Student: The target is a Gordonia protein annotated as "polyketide cyclase / dehydrase and lipid transport".

Target sequence: MLYTIFRYRIRREGNVDTMPEASATVLVRQPLATVWEYCLIPEHVAALTPGVIGVETVTDGPVTVGTVWRGQMKGLGRAVDWTGEFTRVDAHTATEFSSTESPLEFAISATFAEVRRGVELTYRIRNAGVGGAVGKLADALAIRAYQRSLSANAKKLPRLVDEWAATR

Starting minibinder: GKTLSEWVKAYANAEEEDKEEILEEFHDFVKEVLAKASGKPVDEISTDLVEDFFWWSLFLPNITDEEFYEKAKEFIEERRKEEQ

Predicted complex (target, then binder):
């Protein structure tokens, strides 16, 4: 009862298109196709995205627009379920993924720019806030912690892609 | 010093260009709350801990000043358990 009521109230307060975003850009010294493939594996996305505990595919087959993933995020001192879908899959260029069922609405985008030294990968995350007057202040502080965690995860990404590429 | 309710009002009424300074001051206020909740001096409370507290909580809308302190204590206790 309490979890369900709280989950419902959180969803009513947010609009991910207008919320502050956290972002990171890293240089990965691997071929574009390799970086693209790495970023479409659920476990790899889970490791990059702060607060996400696990990600699994629901829709069989290659990732396309409409592909559904589900997973958990840590919130309110416990794991909470989410479901989302890809809203953009432009091969080797960009993806967009948006929550469809989540206690906190979120949207994630990735862009891939081939440069002389490799691939510049930019990962952007927008999270709906919890709302209200106290919620707006809390959201402003929470996004700073989220940004710090995302930046820390992103700094590890080039090595993780390198290691994955060497063993696949 | 401001209460939680007064910080909320100050942030809501501030011009956008002033909000960052208000957040910095509010951050110091929360450091003091976490210091009291942990029994530690304020200078032992890191900036990262303050921000982790707000990420941990995710539901601070509708809490009172009293509930805010109780949540700070819960957060500190949970982190102590995780460190063990």
């Amino acid at each position: 009862m309490l979890y369900t009521i709280f989950r419902y109230r959180i969803r009513r307060e947010g609009n991910v298109d207008t919320m502050p975003e956290a972002s990171a850009t890293v240089l990965v010294r691997q071929p574009l196709a390799t970086v693209w493939e790495y970023c479409l594996i659920p476990e790899h996305v889970a490791a990059l995205t702060p607060g996400v505990i696990g990600v699994e595919t629901v829709t069989d087959g290659p990732v396309t627009v409409g592909t559904v993933w589900r997973g958990q995020m840590k919130g309110l001192g416990r794991a909470v379920d989410w479901t989302g879908e890809f809203t953009r899959v432009d091969a080797h260029t960009a993806t967009e993924f948006s929550s469809t069922e989540s206690p906190l609405e979120f949207a994630i985008s990735a862009t891939f720019a081939e440069v002389r030294r490799g691939v510049e990968l930019t990962y952007r995350i927008r999270n709906a806030g919890v709302g209200g007057a106290v919620g707006k202040l809390a959201d402003a502080l929470a996004i700073r912690a989220y940004q710090r965690s995302l930046s820390a995860n992103a700094k590890k990404l080039p090595r993780l892609v390198d290691e994955w590429a060497a063993t696949r | 010093g401001k209460t939680l309710s007064e910080w909320v009002k100050a942030y809501a009424n501030a011009e956008e260009e002033d909000k960052e300074e208000i957040l910095e001051e509010f951050h110091d206020f929360v450091k003091e709350v976490l210091a009291k909740a942990s029994g530690k001096p304020v200078d032992e409370i890191s900036t990262d801990l303050v921000e982790d507290f707000f990420w941990w909580s995710l539901f601070l809308p509708n809490i009172t000043d009293e509930e805010f302190y109780e949540k700070a204590k819960e957060f500190i206790e949970e982190r102590r358990k995780e460190e063990q």

Tutor: Every structure and binding effect we discuss is predicted by computation, not measured in a laboratory.

Student: What's your verdict on the binder swaps Phe26Pro + Glu51Phe + Glu82Ile: a help, a hindrance, or neither?

Tutor: A predicted hindrance. In the starting binder, Phe26 rests against target Leu137 and Leu141, Glu51 forms a salt bridge with target Arg148, and Glu82 is peripheral. The variant has no reliable placement on the target. Proline may disrupt helix 2, and phenylalanine cannot replace the charge pair, but neither effect is isolated.

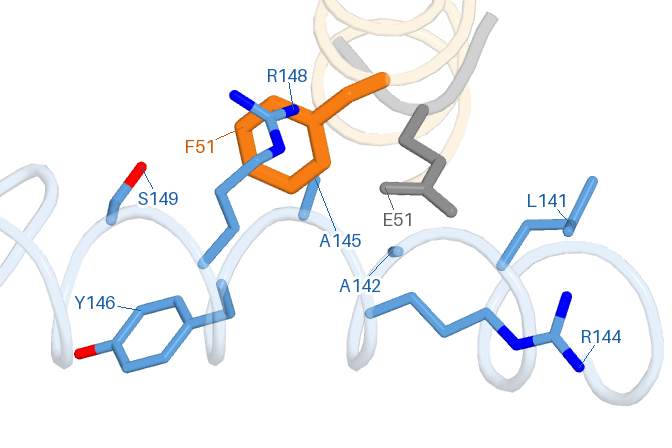
Glu51Phe is overlaid on the earlier pose, with the old side chain gray, the new one orange, and target residues including Arg144 and Arg148 blue. Dashes in these pictures mark polar contacts in a single prediction; only those that persist from model to model count as bonds in the text.

Student: Is the Phe54Ile + Phe59Lys + Asn62Gly variant an improvement?

Tutor: No, a predicted regression. Phe54, on binder helix 3, covers target Ala138, Leu141 and Ala142, while binder loop residue Phe59 meets target Leu76. Shrinking one and charging the other plausibly spoils that hydrophobic packing, and glycine may loosen the loop. The new contacts are too uncertain to check this.

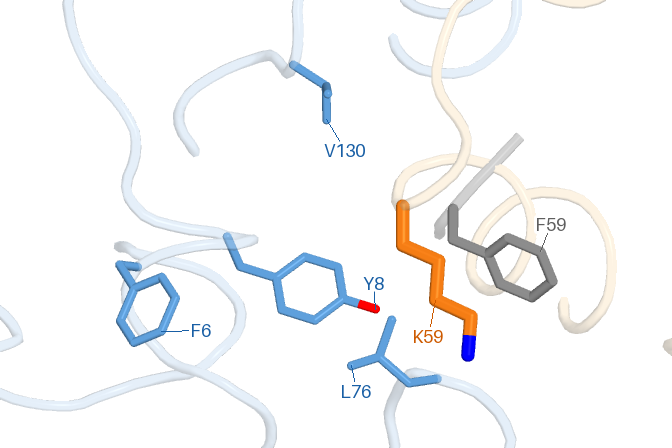
Phe59Lys is shown with target Phe6, Tyr8, Leu76 and Val130.

Student: Should Leu23Ala + Asp52Asn go into affinity maturation?

Tutor: No; it's expected to undermine binding. Binder Leu23 reaches from helix 2 to target Ala140 and Leu141, and binder Asp52 pairs with target Arg148. Alanine has less reach and asparagine has no charge, so either could explain why no convincing complex emerges.

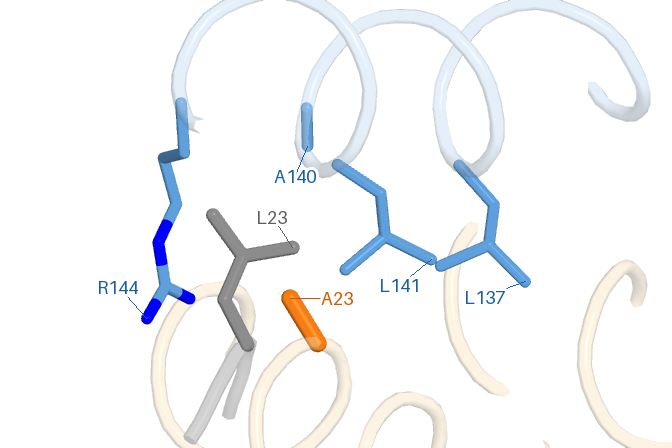
Leu23Ala is shown with target Leu137, Ala140 and Leu141.

Student: Would I regret ordering Phe26His + Asp48Asn + Glu82Leu?

Tutor: Probably; predicted binding gets worse. Binder Asp48 holds target Arg148 through packing, a backbone hydrogen bond and a salt bridge, which asparagine cannot form. Histidine also brings a polar ring to a position facing the target's leucines. Both are only suspects, since the variant's position is unresolved.

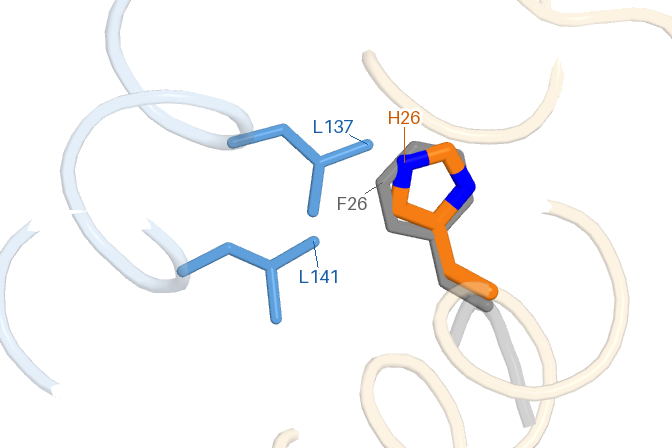
Phe26His is overlaid on the earlier pose beside target Leu137 and Leu141.

Student: Judge Leu58Ile + Leu60Lys + Glu78His: does binding drop?

Tutor: No, it climbs in the prediction, making this the best design so far. Binder Leu58 only grazes target Leu104 and Val130, whereas Ile58 settles against target Leu76, which binder Phe59 releases. Binder Trp55 also gains target Ala142. The other swapped positions stay marginal, so hydrophobic repacking along helix 3 is a reasonable explanation, though all three swaps carry forward together.

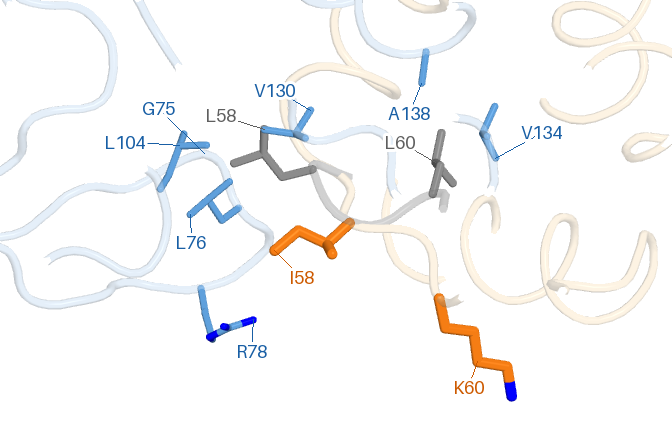
Leu58Ile + Leu60Lys is shown with target Leu76, Leu104, Val130 and Val134.

Student: Would Val8Ser + Glu51Asp + Phe54Arg make a stronger or weaker binder?

Tutor: Weaker, as modelled. The binder shifts, and its Arg54 keeps target Ala142 but loses Ala138 and Leu141; a charged group probably suits that nonpolar patch poorly. Binder Asp51 still pairs with target Arg148 but leaves Arg144, while binder Ser8 stays in contact. A new salt bridge from binder Glu24 to target Arg144 apparently doesn't compensate.

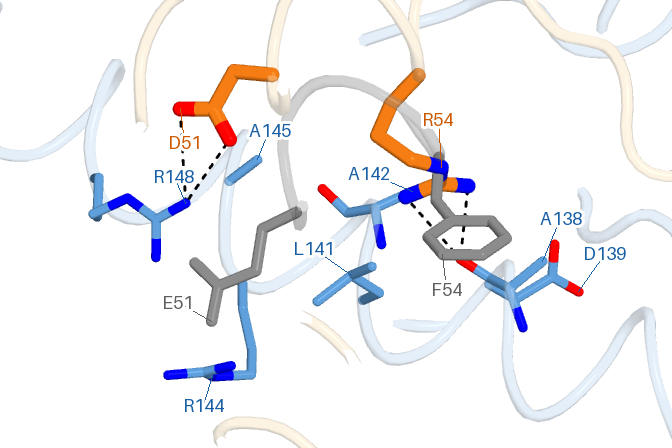
Phe54Arg + Glu51Asp is shown with target Ala138, Leu141, Ala142 and Arg148.

Student: Is Leu23Ile + Glu51Asp a help, a hindrance, or neither?

Tutor: A hindrance, by the prediction, with no dependable bound arrangement. Binder Leu23 currently fits against target Leu137, Ala140 and Leu141, and binder Glu51 lies along target Arg144 and Ala145. Both swaps preserve chemical character, which suggests that branching or reach matters too.

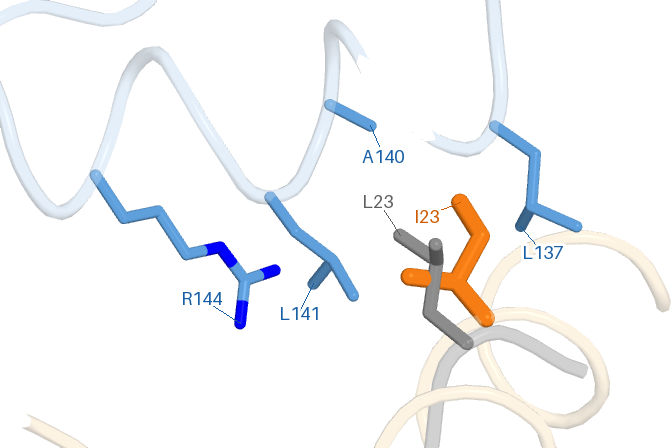
Leu23Ile is overlaid on the earlier pose near target Leu137, Ala140 and Leu141.

Student: Does Glu51Tyr + Asp52Glu improve binding?

Tutor: No, it's a computed regression. Binder Tyr51 leans on target Leu141 and Ala145, but binder Glu52 finds no lasting partner. Both positions lose their salt bridges to target Arg148, and binder Asp48 loses its backbone hydrogen bond there. Aromatic packing seems a poor trade for that network.

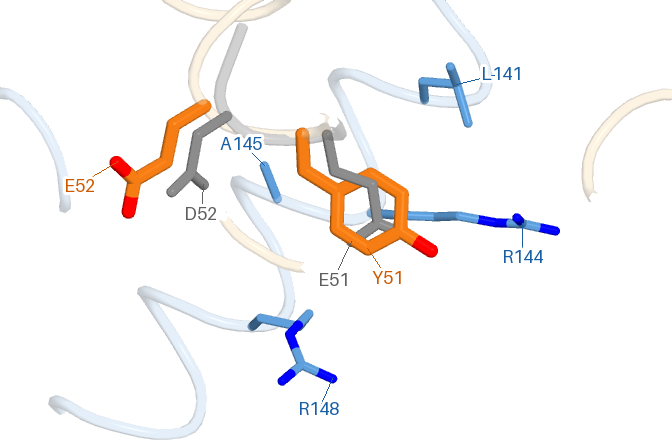
Glu51Tyr + Asp52Glu is shown with target Leu141, Ala145 and Arg148.

Student: Does His27Ile + Trp56Asn + Lys60Glu belong in affinity maturation?

Tutor: Yes; it's predicted to boost binding and becomes the best design so far. On binder helix 2, His27 hardly reaches target Leu141, while Ile27 packs against it, plausibly extending the hydrophobic surface. Binder Asn56 gives up tryptophan's packing and backbone hydrogen bond with target Gly77. Binder position 60 still just brushes target Ala133, which binder Ile63 now engages. The set wins despite a lost hydrogen bond, although each swap's share is unknown.

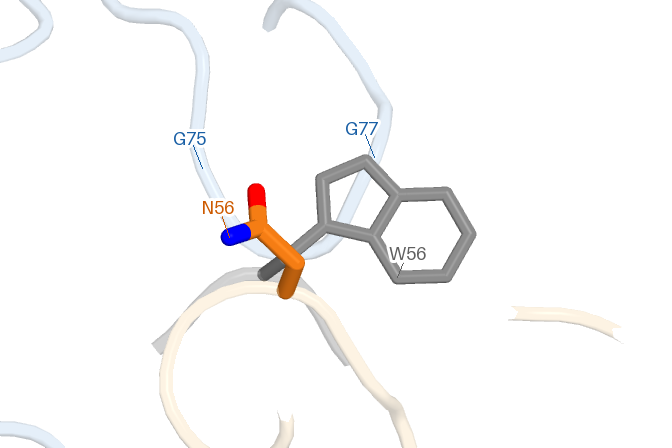
Trp56Asn is shown with target Gly75 and Gly77.

Student: Is Tyr11Met + Phe54Leu + Ile58Arg something I'd regret ordering?

Tutor: Probably; modelled binding gets far worse, and no trustworthy pose remains. Tyr11, on binder helix 1, normally lies against target Lys136 and Leu137. Removing its ring and that of binder Phe54 may thin the packing along the target helix, while arginine puts a charge where isoleucine meets target Leu76.

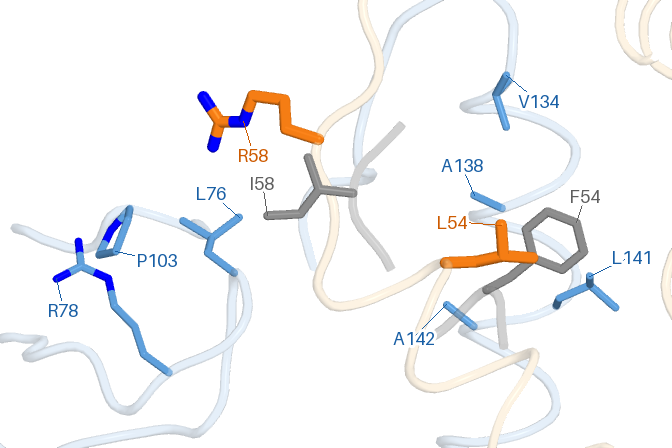
Phe54Leu + Ile58Arg is shown with target Leu76, Ala138, Leu141 and Ala142.

Student: Does binding drop with Glu24Leu + Glu51Asp + Asn62Tyr?

Tutor: Yes, it's predicted to drop sharply. Binder Glu24 and Asn62 only skim target Arg144 and Ala133, respectively, and the variant can't be placed reliably. Removing one acid and shortening another near the target's arginines may hurt, but the contacts don't explain so large a fall.

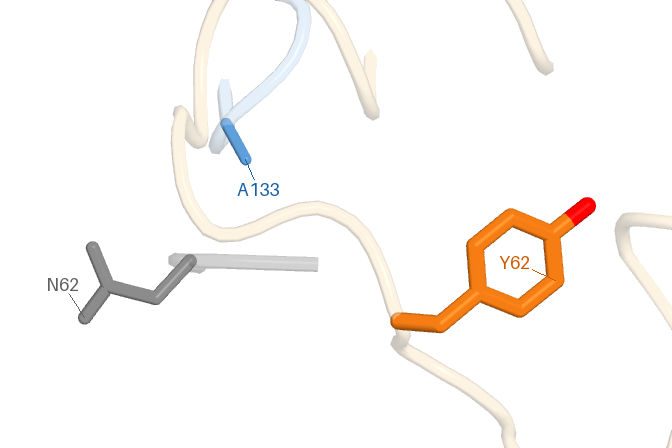
Asn62Tyr is overlaid on the earlier pose beside target Ala133.

Student: Would you call Glu51Arg + Asn62Met stronger or weaker?

Tutor: Much weaker, in the prediction. Binder position 51 turns from an acid paired with target Arg148 into a positive charge beside that residue and target Arg144. Repulsion is a likely cause, though there's no clear pose to confirm it, and the loop swap may contribute.

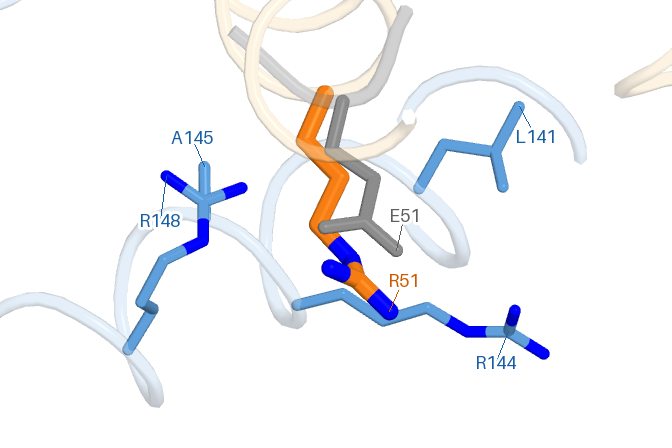
Glu51Arg is overlaid on the earlier pose near target Arg144 and Arg148.

Student: Your verdict on Tyr11Met + Asp48Ser + Phe54Glu: help, hindrance, or neither?

Tutor: A large predicted hindrance. Binder Met11 keeps target Leu137 but loses Lys136, and binder Ser48 retains only the backbone hydrogen bond to target Arg148. Binder Glu54 makes no stable contact, as might be expected of an acid facing a nonpolar patch. The pose also moves, breaking the bridge from binder Glu20 to target Arg144.

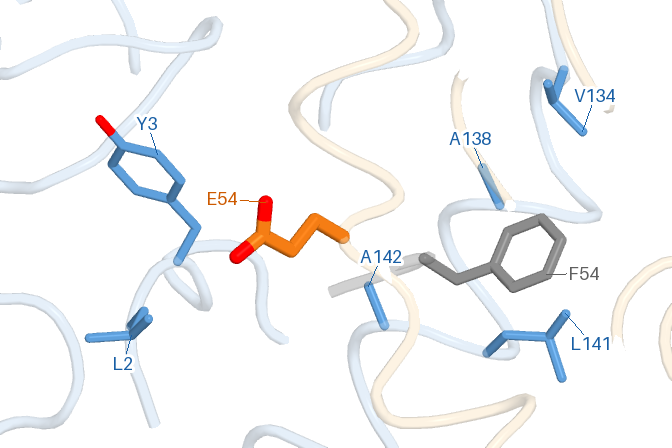
Phe54Glu is shown with target Ala138, Leu141 and Ala142.

Student: Does Ile58Leu + Pro61Met represent an improvement?

Tutor: Yes, a predicted improvement, and now the best design so far. Binder position 58 returns to leucine, trading target Leu76 for Met19 and Val130, and binder Trp55 adds target Leu104. Binder Met61 is marginal, like the proline, while binder Phe59 and Ile63 lose contacts with target Val134 and Ala133. Removing proline may let the loop and helix 3 settle differently. Leu58 makes little contact in the starting binder, so its value seems to depend on its surroundings.

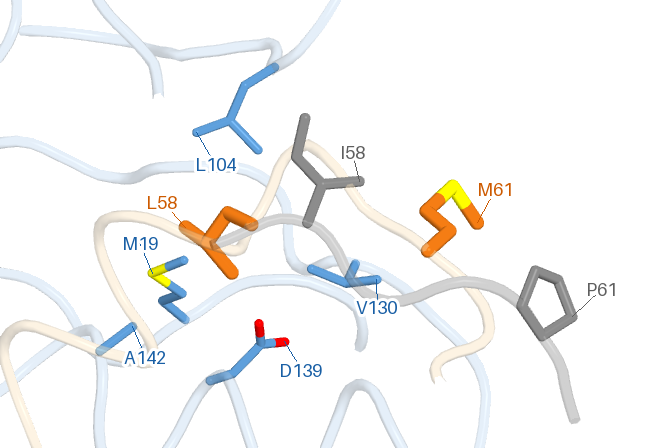
Ile58Leu + Pro61Met is shown near target Met19, Leu104 and Val130, with the old binder overlaid on the new pose.

Student: Should I take Leu23Lys + Phe75Pro into affinity maturation?

Tutor: No; it's expected to undermine binding severely, and no credible complex appears. Lysine brings charge to where binder Leu23 meets target Ala140 and Leu141. Binder Phe75 scarcely contacts target Leu76, but proline there could damage helix 4 and the fold.

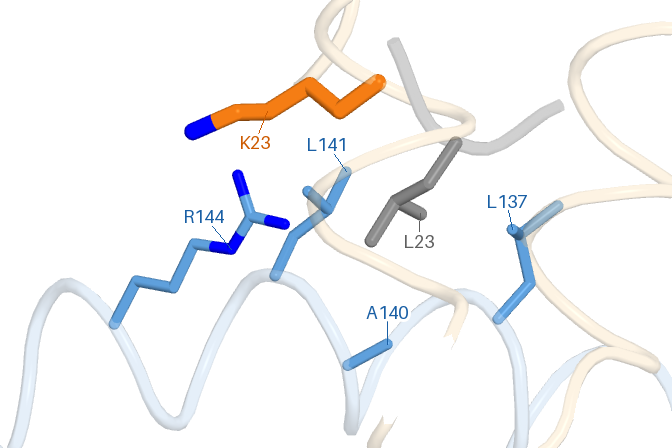
Leu23Lys is overlaid on the earlier pose near target Ala140, Leu141 and Arg144.

Student: Binding-wise, would I regret Val8Ile + Trp55Tyr?

Tutor: Probably; computed binding gets worse. Binder Ile8 keeps valine's partners, target Ala133 and Val134. Binder Tyr55 keeps target Ala142, Ala145 and Tyr146 but loses Leu104, and the binder repositions. Tryptophan's larger ring system may span this site better, though the extra bulk at position 8 could also matter.

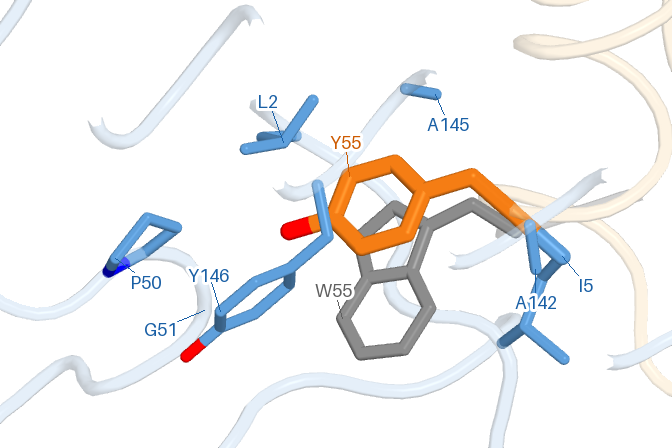
Trp55Tyr is shown with target Ala142, Ala145 and Tyr146.

Student: Judge Val8Ile + Tyr11Glu + Phe26Leu: does binding fall?

Tutor: Yes, predicted binding falls steeply. All three new side chains touch target Leu137, but each loses a target partner: Ala133 for Ile8, Lys136 for Glu11 and Leu141 for Leu26. Binder Trp55 also leaves target Leu104. The two aromatic rings probably provide coverage that their replacements can't.

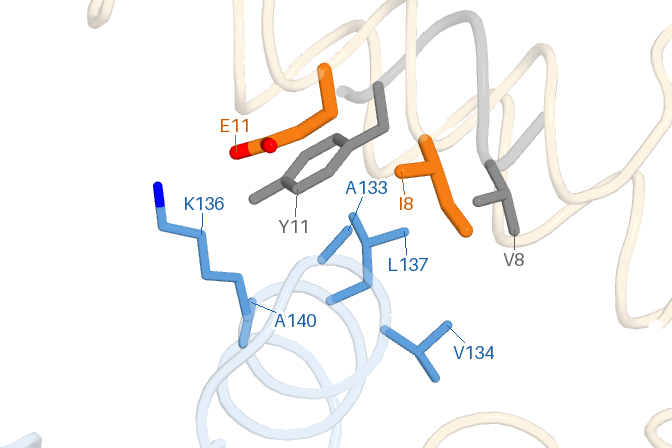
Val8Ile + Tyr11Glu is shown with target Ala133, Val134, Lys136 and Leu137.

Student: With Glu51Ser + Leu58Phe, is the binder stronger or weaker?

Tutor: Far weaker, as modelled. Binder Glu51 now forms salt bridges with target Arg144 and Arg148; serine keeps the packing but replaces those bridges with a hydrogen bond to Arg148. In the shifted pose, binder Phe58 meets target Gly77 and Arg78 instead of Met19 and Val130, and binder Trp55 loses target Leu104. Lost charge and added bulk may both contribute.

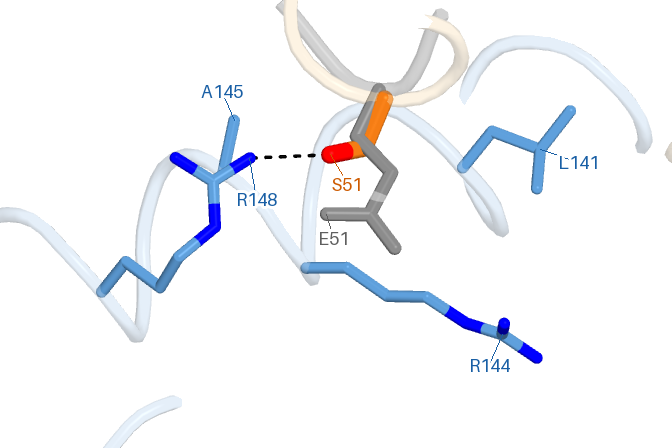
Glu51Ser is shown with target Arg144, Ala145 and Arg148.

Student: Which design is best overall?

Tutor: The one carrying His27Ile + Trp56Asn + Leu60Glu + Pro61Met + Glu78His relative to the start. Its predicted binding is far better than the starting design's, and its interface is modelled with confidence.

Its sequence: GKTLSEWVKAYANAEEEDKEEILEEFIDFVKEVLAKASGKPVDEISTDLVEDFFWNSLFEMNITDEEFYEKAKEFIEHRRKEEQ

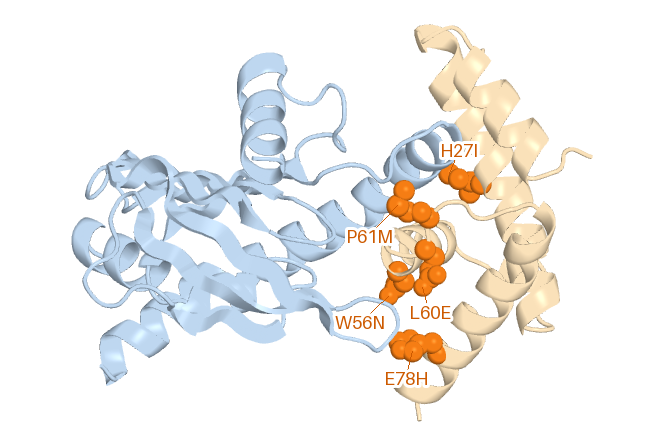
The whole final complex shows the target in pale blue and the binder in pale orange, with side chains that differ from the start as orange spheres.

Student: What does this target want from a binder?

Tutor: The predictions favor hydrophobic coverage of the target helix from Ala133 to Tyr146. On the binder, that means aliphatic Val8, Leu23 and Ile27 alongside aromatic Tyr11, Phe26, Phe54 and Trp55. Beside that helix, binder Leu58 meets target Met19 and Val130, binder Phe59 meets target Met73 and Gly75, and binder His78 meets target Leu76 and Gly77.

They also favor binder acids around the target's arginines: Glu20 and Glu24 for Arg144, Asp48 and Asp52 for Arg148, and Glu51 for both. Every variant replacing Glu51 fares worse, even with aspartate, although always alongside other swaps.

Since the swaps come in groups, individual preferences remain inferences. Still, the predictions argue against neutralizing or reversing those acids, shrinking those aromatic side chains, putting charge on the hydrophobic face, or introducing proline into the helices.